The target is a thioredoxin domain-containing protein from a Flavobacteriales bacterium, and the sequence used may represent one domain of it.

Target sequence: MNDRKTHPKLNYINIFLVTLHMGLPIITKIENRKQFQQYLETNPGVFVVKFGAPWCAPCKVIEDKVHDYFDAMPDNVQCANINIDECLDVYGFLKTKKMIKGIPALLAYFQGNEHYIPDEFIDGTKDEDLKHFFTAVLEEAQG

The binder is a 70-residue helical minibinder.

Starting sequence: GVHRAYRQLVHAEIAEARRRGERIDEARMREVLARATAAVYARFGLEPTDRDEPFIRRFSEGMIALVRDQ

The two are predicted to dock like this:
């Protein structure tokens, strides 16, 4: 009875699951380094940012997986999915500081970290790296 | 894990220096990072992995650059 998914009146399990996964809206644009810094300063637990681009083939490899991870994050994880063509100031700064080698890149900043050095990061497309990265994010968010 | 322990050791050294009113210059930061690296490898019985060494390298290089640019 608890596992039925066959009727709209009994579809509250799906509504309940959606409600449990209604985390923060995903940020799609960060105007400049000042706004980036503001996200670090107002970090609710973990701030996660993905840098990619529509023309980037390796970015497409992980696009759906990262989106699924982002959708699964709790309320204290703020996620951002950034097209570098629309975020040249922040991406350029992080690349100059060698915190990013290229795209796709994922960076995580834990609450209290207000400097540009991420607490976790990955470059590339390996599923094991994605799993490790998001496991570390969830451990921090839950701890 | 390894990454968390490394960050915690580095931040603890920085916090202690600040409590003592001490400035951390580049040389001191290199010493802090070296001690944290050694301690993590000793604690976990580690051989470097594909993930652990690149993380430590990028994090440590970032911390050095941060204090250099102050």
């Amino acid at each position: 009875m608890n596992d039925r998914k066959t009727h709209p009146k009994l579809n509250y399990i799906n509504i309940f699951l959606v409600t449990l996964h209604m985390g923060l809206p995903i940020i799609t644009k960060i105007e400049n380094r000042k706004q980036f810094q503001q996200y670090l300063e107002t970090n609710p637990g973990v701030f996660v940012v993905k840098f990619g681009a529509p023309w980037c083939a390796p970015c497409k490899v992980i696009e759906d997986k990262v989106h699924d991870y982002f959708d699964a994050m709790p309320d204290n994880v703020q996620c951002a999915n950034i097209n570098i063509d629309e975020c040249l100031d922040v991406y350029g700064f992080l690349k100059t500081k060698k915190m990013i080698k290229g795209i796709p890149a994922l960076l995580a900043y834990f609450q209290g970290n207000e400097h540009y050095i991420p607490d976790e990061f990955i470059d590339g497309t390996k599923d094991e790296d994605l799993k490790h990265f998001f496991t570390a994010v969830l451990e921090e968010a839950q701890g | 894990g390894v990454h968390r322990a490394y960050r915690q050791l580095v931040h603890a050294e920085i916090a202690e220096a600040r409590r003592r009113g001490e400035r951390i210059d580049e040389a001191r930061m290199r010493e802090v990072l070296a001690r944290a690296t050694a301690a993590v490898y000793a604690r976990f019985g580690l051989e470097p992995t594909d993930r652990d060494e690149p993380f430590i390298r990028r994090f440590s290089e970032g911390m050095i650059a941060l204090v250099r640019d102050q």

The site centers on the target's loop residues H115, Y116 and I117 and the following strand, from D119 to D123. Around them lie the basic side chains K97, K98 and K101 and the helical residues D129, H132 and E140. In the starting design, binder helix 1 presents H3, R4 and R7 to acidic target residues, while helix 3 lays F55, F59, M63 and L66 along the strand and loop. Positions up to 70 refer to the binder throughout, and higher numbers to the target.

All structures and effects described here come from computation, and none has been measured in the laboratory. Each mutant is made from, and compared with, the working design, which is the best design up to that point.

## Mutant 1: F55K + R57D + D69Q

F55K + R57D + D69Q is expected to reduce affinity. In the working design, F55 packs against target F121, R57 sits near the like-charged K101, and D69 forms a salt bridge with K97. The mutant cannot be placed reliably on the target, so its contacts are unknown. Any relief of repulsion at position 57 may be outweighed by losing the aromatic ring and the acidic group, but the effects cannot be separated. The starting design is kept.

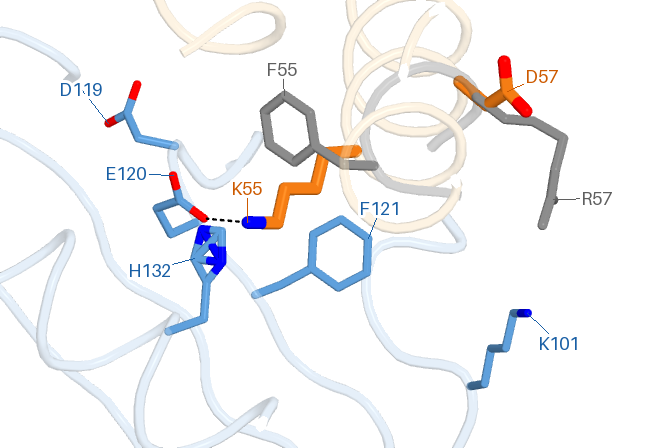
F55K and R57D near target K101, D119, E120, F121 and H132, with old side chains in gray, new ones in orange and target residues in blue. Only one of the repeated predictions is pictured each time, with dashes for its possible hydrogen bonds; the description keeps to bonds found in a majority of the models.

## Mutant 2: H3N

With H3N, the modelled interaction is essentially unchanged. H3, in helix 1, hydrogen bonds to target E120 and packs against it, and asparagine does the same. A polar amide appears able to stand in for the imidazole in this setting. The substitution offers no gain and is not adopted.

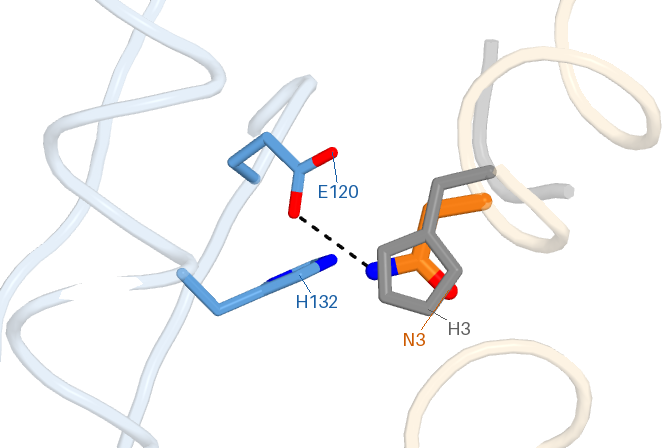
H3N with target E120 and H132.

## Mutant 3: R51M

The R51M mutant is expected to be a much weaker binder. R51, in helix 3, forms a salt bridge with target D129 and lies against H132. Methionine is also long and flexible but carries no charge, and the predicted binding mode becomes uncertain. This suggests that the guanidinium group matters and that a nonpolar chain cannot replace it. R51 is retained.

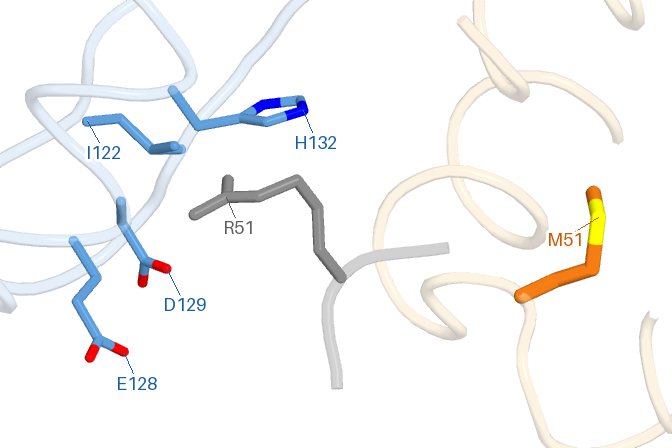
R51M, laid onto the earlier design's pose, with target I122, E128, D129 and H132.

## Mutant 4: M63A

M63A makes the modelled interaction weaker. M63 extends from helix 3 to pack against target I117, whereas alanine hardly reaches it. The likely cost is reduced hydrophobic coverage of this loop residue, which binder F59 also contacts. Methionine stays.

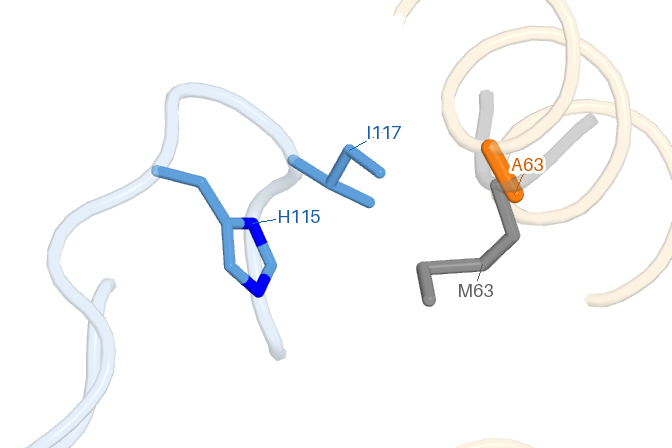
M63A with target H115 and I117.

## Mutant 5: H3N + A39R + L66D

H3N + A39R + L66D is expected to reduce affinity sharply. Before the change, H3 hydrogen bonds to target E120, A39 in helix 2 has no persistent target contact, and L66 packs against H115, Y116 and I117. No dependable complex emerges for the mutant. H3N was neutral alone, which points toward the other substitutions or the combination, but does not identify the cause. None is carried forward.

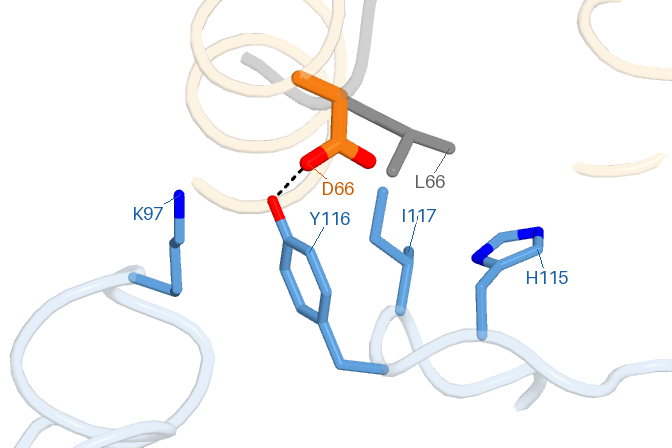
L66D with target K97, H115, Y116 and I117.

## Mutant 6: V40L + E47R + A65I

V40L + E47R + A65I leaves predicted affinity about the same. Position 40 in helix 2 and position 47 in a loop make no lasting target contact before or after substitution. A65 only grazes target Y116, while the larger I65 packs against K97 and K98. At the same time, binder L66 loses its packing on H115, so the gain and loss may offset each other. The working design is unchanged.

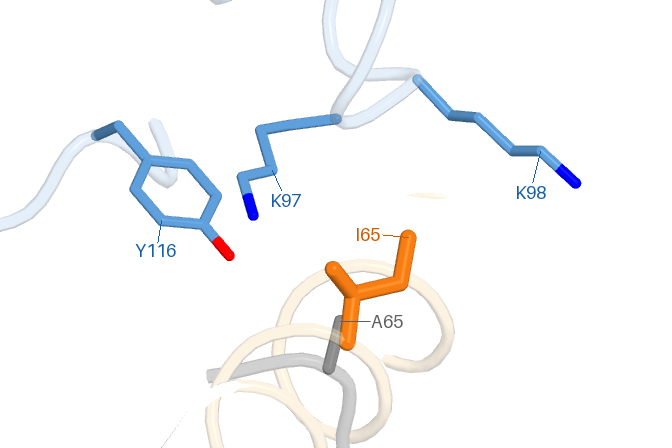
A65I with target K97, K98 and Y116.

## Mutant 7: H3D + R7F + R58I

For H3D + R7F + R58I, the modelled interaction gets much weaker, and the binder's position becomes uncertain. In the working design, R7 forms salt bridges with target D119 and E120, hydrogen bonds to the D119 backbone and packs against F110 and D119. R58 pairs with D123, hydrogen bonds to the M99 backbone and packs against M99 and F121, although it lies near the positive K101.

Phenylalanine and isoleucine cannot supply these polar interactions, and H3D puts a negative charge at the position that hydrogen bonds to E120. Poorer charge complementarity is a plausible explanation, but no single substitution can be held responsible. All three are discarded.

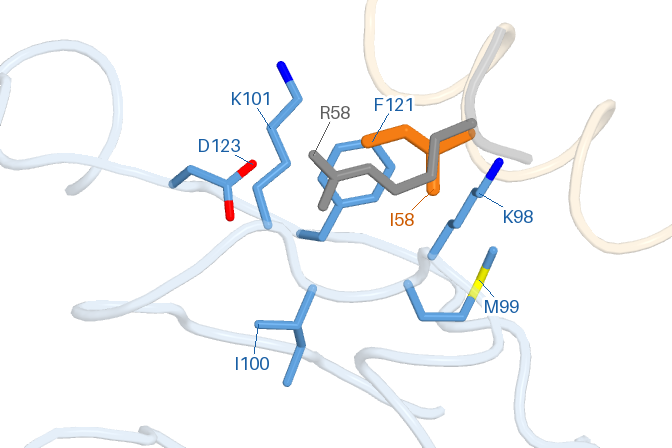
R58I, laid onto the earlier design's pose, with target K98, M99, I100, K101, F121 and D123.

## Mutant 8: R4T

R4T is expected to lower affinity. R4 reaches from helix 1 to form a salt bridge with target E140, while the short, neutral threonine makes no sustained target contact. Binder R58 gains packing against K101, but this apparently does not compensate for the lost ion pair. R4 is kept.

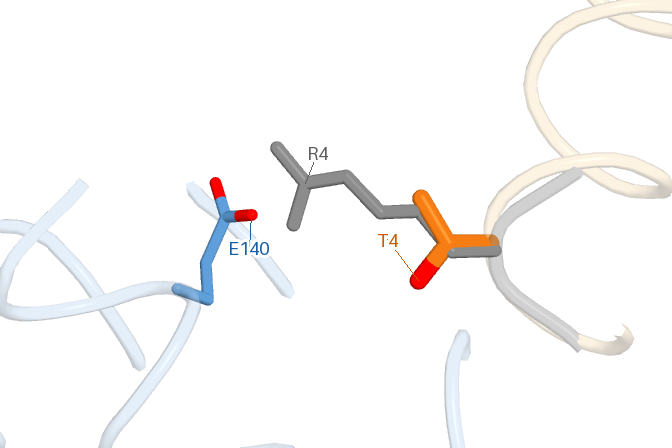
R4T with target E140.

## Mutant 9: L66F

The L66F mutant is expected to be a weaker binder. L66, near the end of helix 3, rests on target H115, Y116 and I117. With phenylalanine, the complex is not predicted reliably enough to assign contacts. The bulky, rigid ring may fit poorly against this loop, and added hydrophobic surface brings no predicted benefit. The substitution is not adopted.

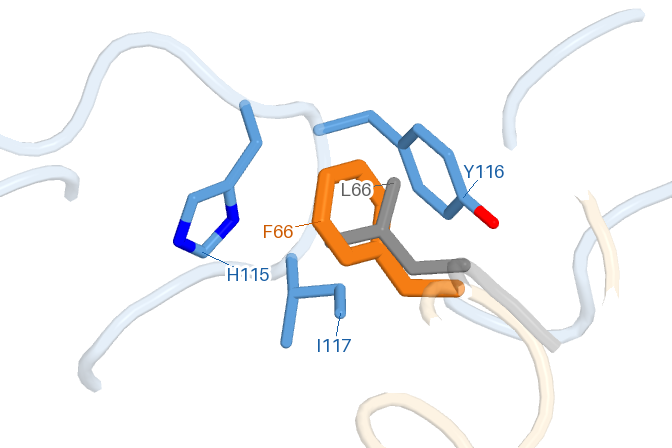
L66F with target H115, Y116 and I117.

## Mutant 10: R7K + M63E + L66F

The modelled interaction weakens with R7K + M63E + L66F, and again no reliable binding mode is found. Lysine keeps the charge of R7 but has less capacity for hydrogen bonding around target D119 and E120. Glutamate introduces a charge where M63 packs against the nonpolar I117. Because L66F is already unfavorable alone, this mutant does not establish whether either of the other changes is tolerated. The starting design remains the working design.

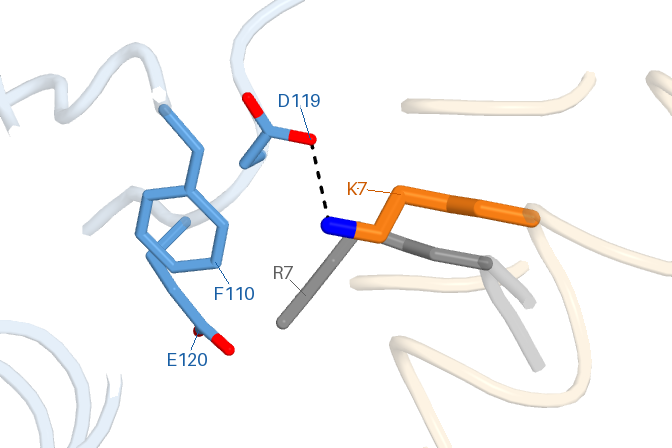
R7K with target F110, D119 and E120.

## Mutant 11: F55S

F55S is expected to cause a large drop in affinity. The ring of F55 packs against target F121, and with serine in its place the binder has no well-defined position on the target. A small polar side chain probably leaves this aromatic surface uncovered. That reading also fits mutant 1, which lacked the same ring. F55 is retained.

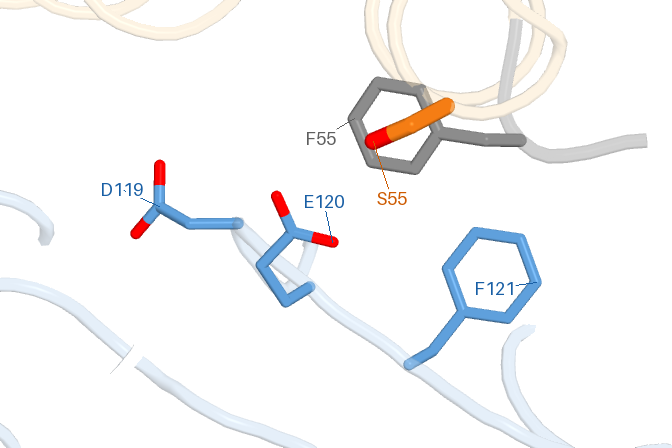
F55S with target D119, E120 and F121.

## Mutant 12: P54V

With P54V, the modelled interaction gets stronger. Both proline and valine make only marginal contact with target F121, so direct packing does not explain the result. Elsewhere, binder H3 gains packing against H132, and R58 is no longer close to the like-charged K101. Removing proline from helix 3 restores a backbone amide hydrogen and may let the binder settle differently. This mutant becomes the working design.

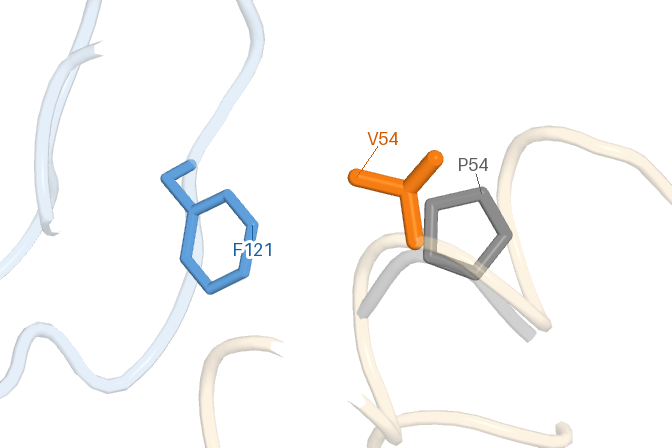
P54V with target F121.

## Mutant 13: H11F

H11F makes the modelled interaction much weaker. H11, in helix 1, makes only glancing contact with target D119, and the mutant yields no trustworthy complex. So slight a contact does not account for the size of the effect. A larger, nonpolar ring might crowd the region around D119 or disturb the packing of the binder's own helices. H11 stays.

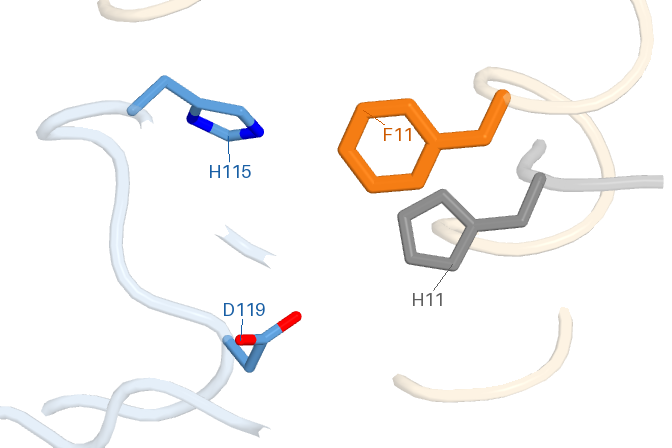
H11F with target H115 and D119.

## Mutant 14: V40T + A65S + L66D

V40T + A65S + L66D is expected to enhance affinity greatly. Position 40 remains without a stable target contact. S65 hydrogen bonds to target K97, whereas alanine only brushed Y116. D66 gives up leucine's packing on H115 and I117 but still packs against Y116, hydrogen bonds to H115 and Y116, and forms a salt bridge with K97.

Helix 1 also adjusts. Binder H3 gains a hydrogen bond to the D119 backbone and loses packing on E120 and H132. R7 packs against N113 instead of F110 and makes a salt bridge with D119.

The polar network around K97 is the likeliest source of the gain, although no substitution is tested alone. L66D was also present in the unfavorable mutant 5, so its effect may depend on the accompanying residues. All three substitutions join P54V in the working design.

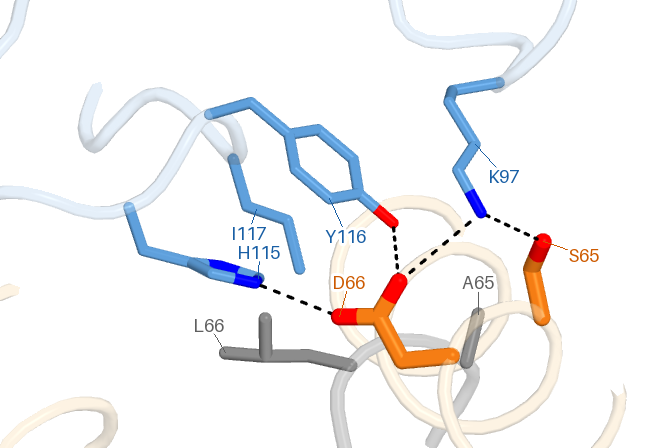
L66D and A65S with target K97, H115, Y116 and I117.

## Mutant 15: H3N + R4K + A12R

The H3N + R4K + A12R mutant is expected to be a much weaker binder. N3 preserves the hydrogen bonds to target E120 and the D119 backbone. K4 keeps the E140 salt bridge and F110 packing and also packs against E140, but it lacks the hydrogen bond that R4 now makes to the Q111 backbone. Position 12 has no steady contact with the target in either form, and binder R7 gains packing on D119. The lost hydrogen bond may contribute, but these modest changes do not explain so large a decline. The working design is kept.

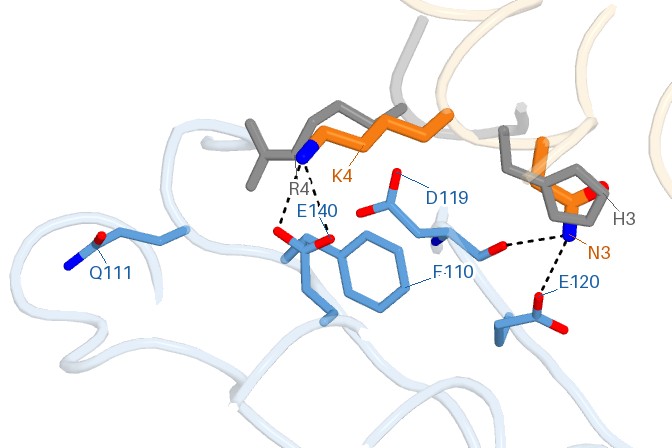
R4K and H3N with target F110, Q111, D119, E120 and E140.

## Mutant 16: H3N + I14V + R19A

H3N + I14V + R19A is expected to reduce affinity substantially. N3 again keeps the hydrogen bonds to target D119 and E120, and positions 14 and 19 in helix 1 have no persistent target contact before or after the change. The contacts therefore offer no explanation. The shorter side chains may alter the binder's internal packing, or H3N, shared with mutant 15, may be less well tolerated than it was in the starting design. None is adopted.

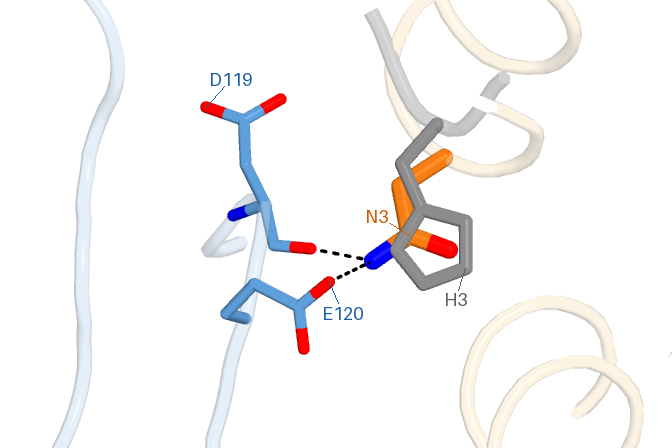
H3N with target D119 and E120.

## The resulting design and its interface

The best design overall is mutant 14, which differs from the start by V40T + P54V + A65S + L66D. Its interface is predicted with confidence, and it is expected to be a much stronger binder than the starting design.

Final sequence: GVHRAYRQLVHAEIAEARRRGERIDEARMREVLARATAATYARFGLEPTDRDEVFIRRFSEGMISDVRDQ

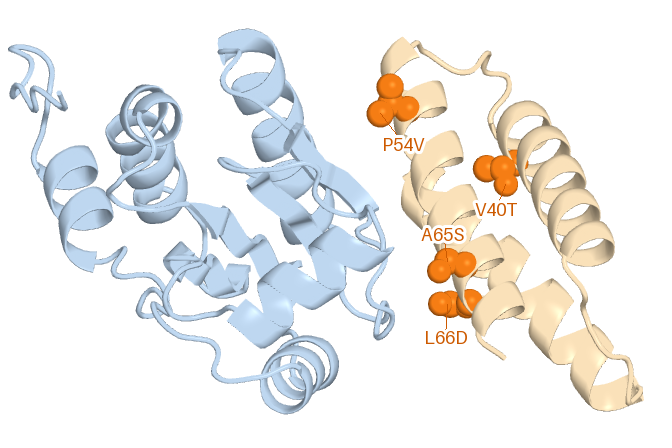
The whole final complex, with the target in pale blue, the binder in pale orange and the side chains that differ from the start as orange spheres.

The predictions favor a binder with a hydrophobic center flanked by matched charges. In the center, binder position 55 favors an aromatic ring against target F121, and position 63 a long nonpolar side chain that joins F59 on I117. Valine is preferred to proline at position 54.

The target's acidic residues are best met by arginines: binder R51 with D129, R4 with E140, R7 with D119 and R58 with D123. Single substitutions support the first two, while R7 and R58 were changed only in combinations. Histidine at position 3 supplies hydrogen bonds to D119 and E120. On the basic side, the predictions favor polar and acidic groups, with binder S65, D66 and D69 around target K97, E61 paired with K98, and D66 also bonding to H115 and Y116.

The changes to avoid, according to the predictions, are removing the positive charge at binder position 4 or 51, placing a small side chain at 55 or 63, and introducing phenylalanine at 11 or 66. Positions with little or no target contact should not be assumed to be free to change.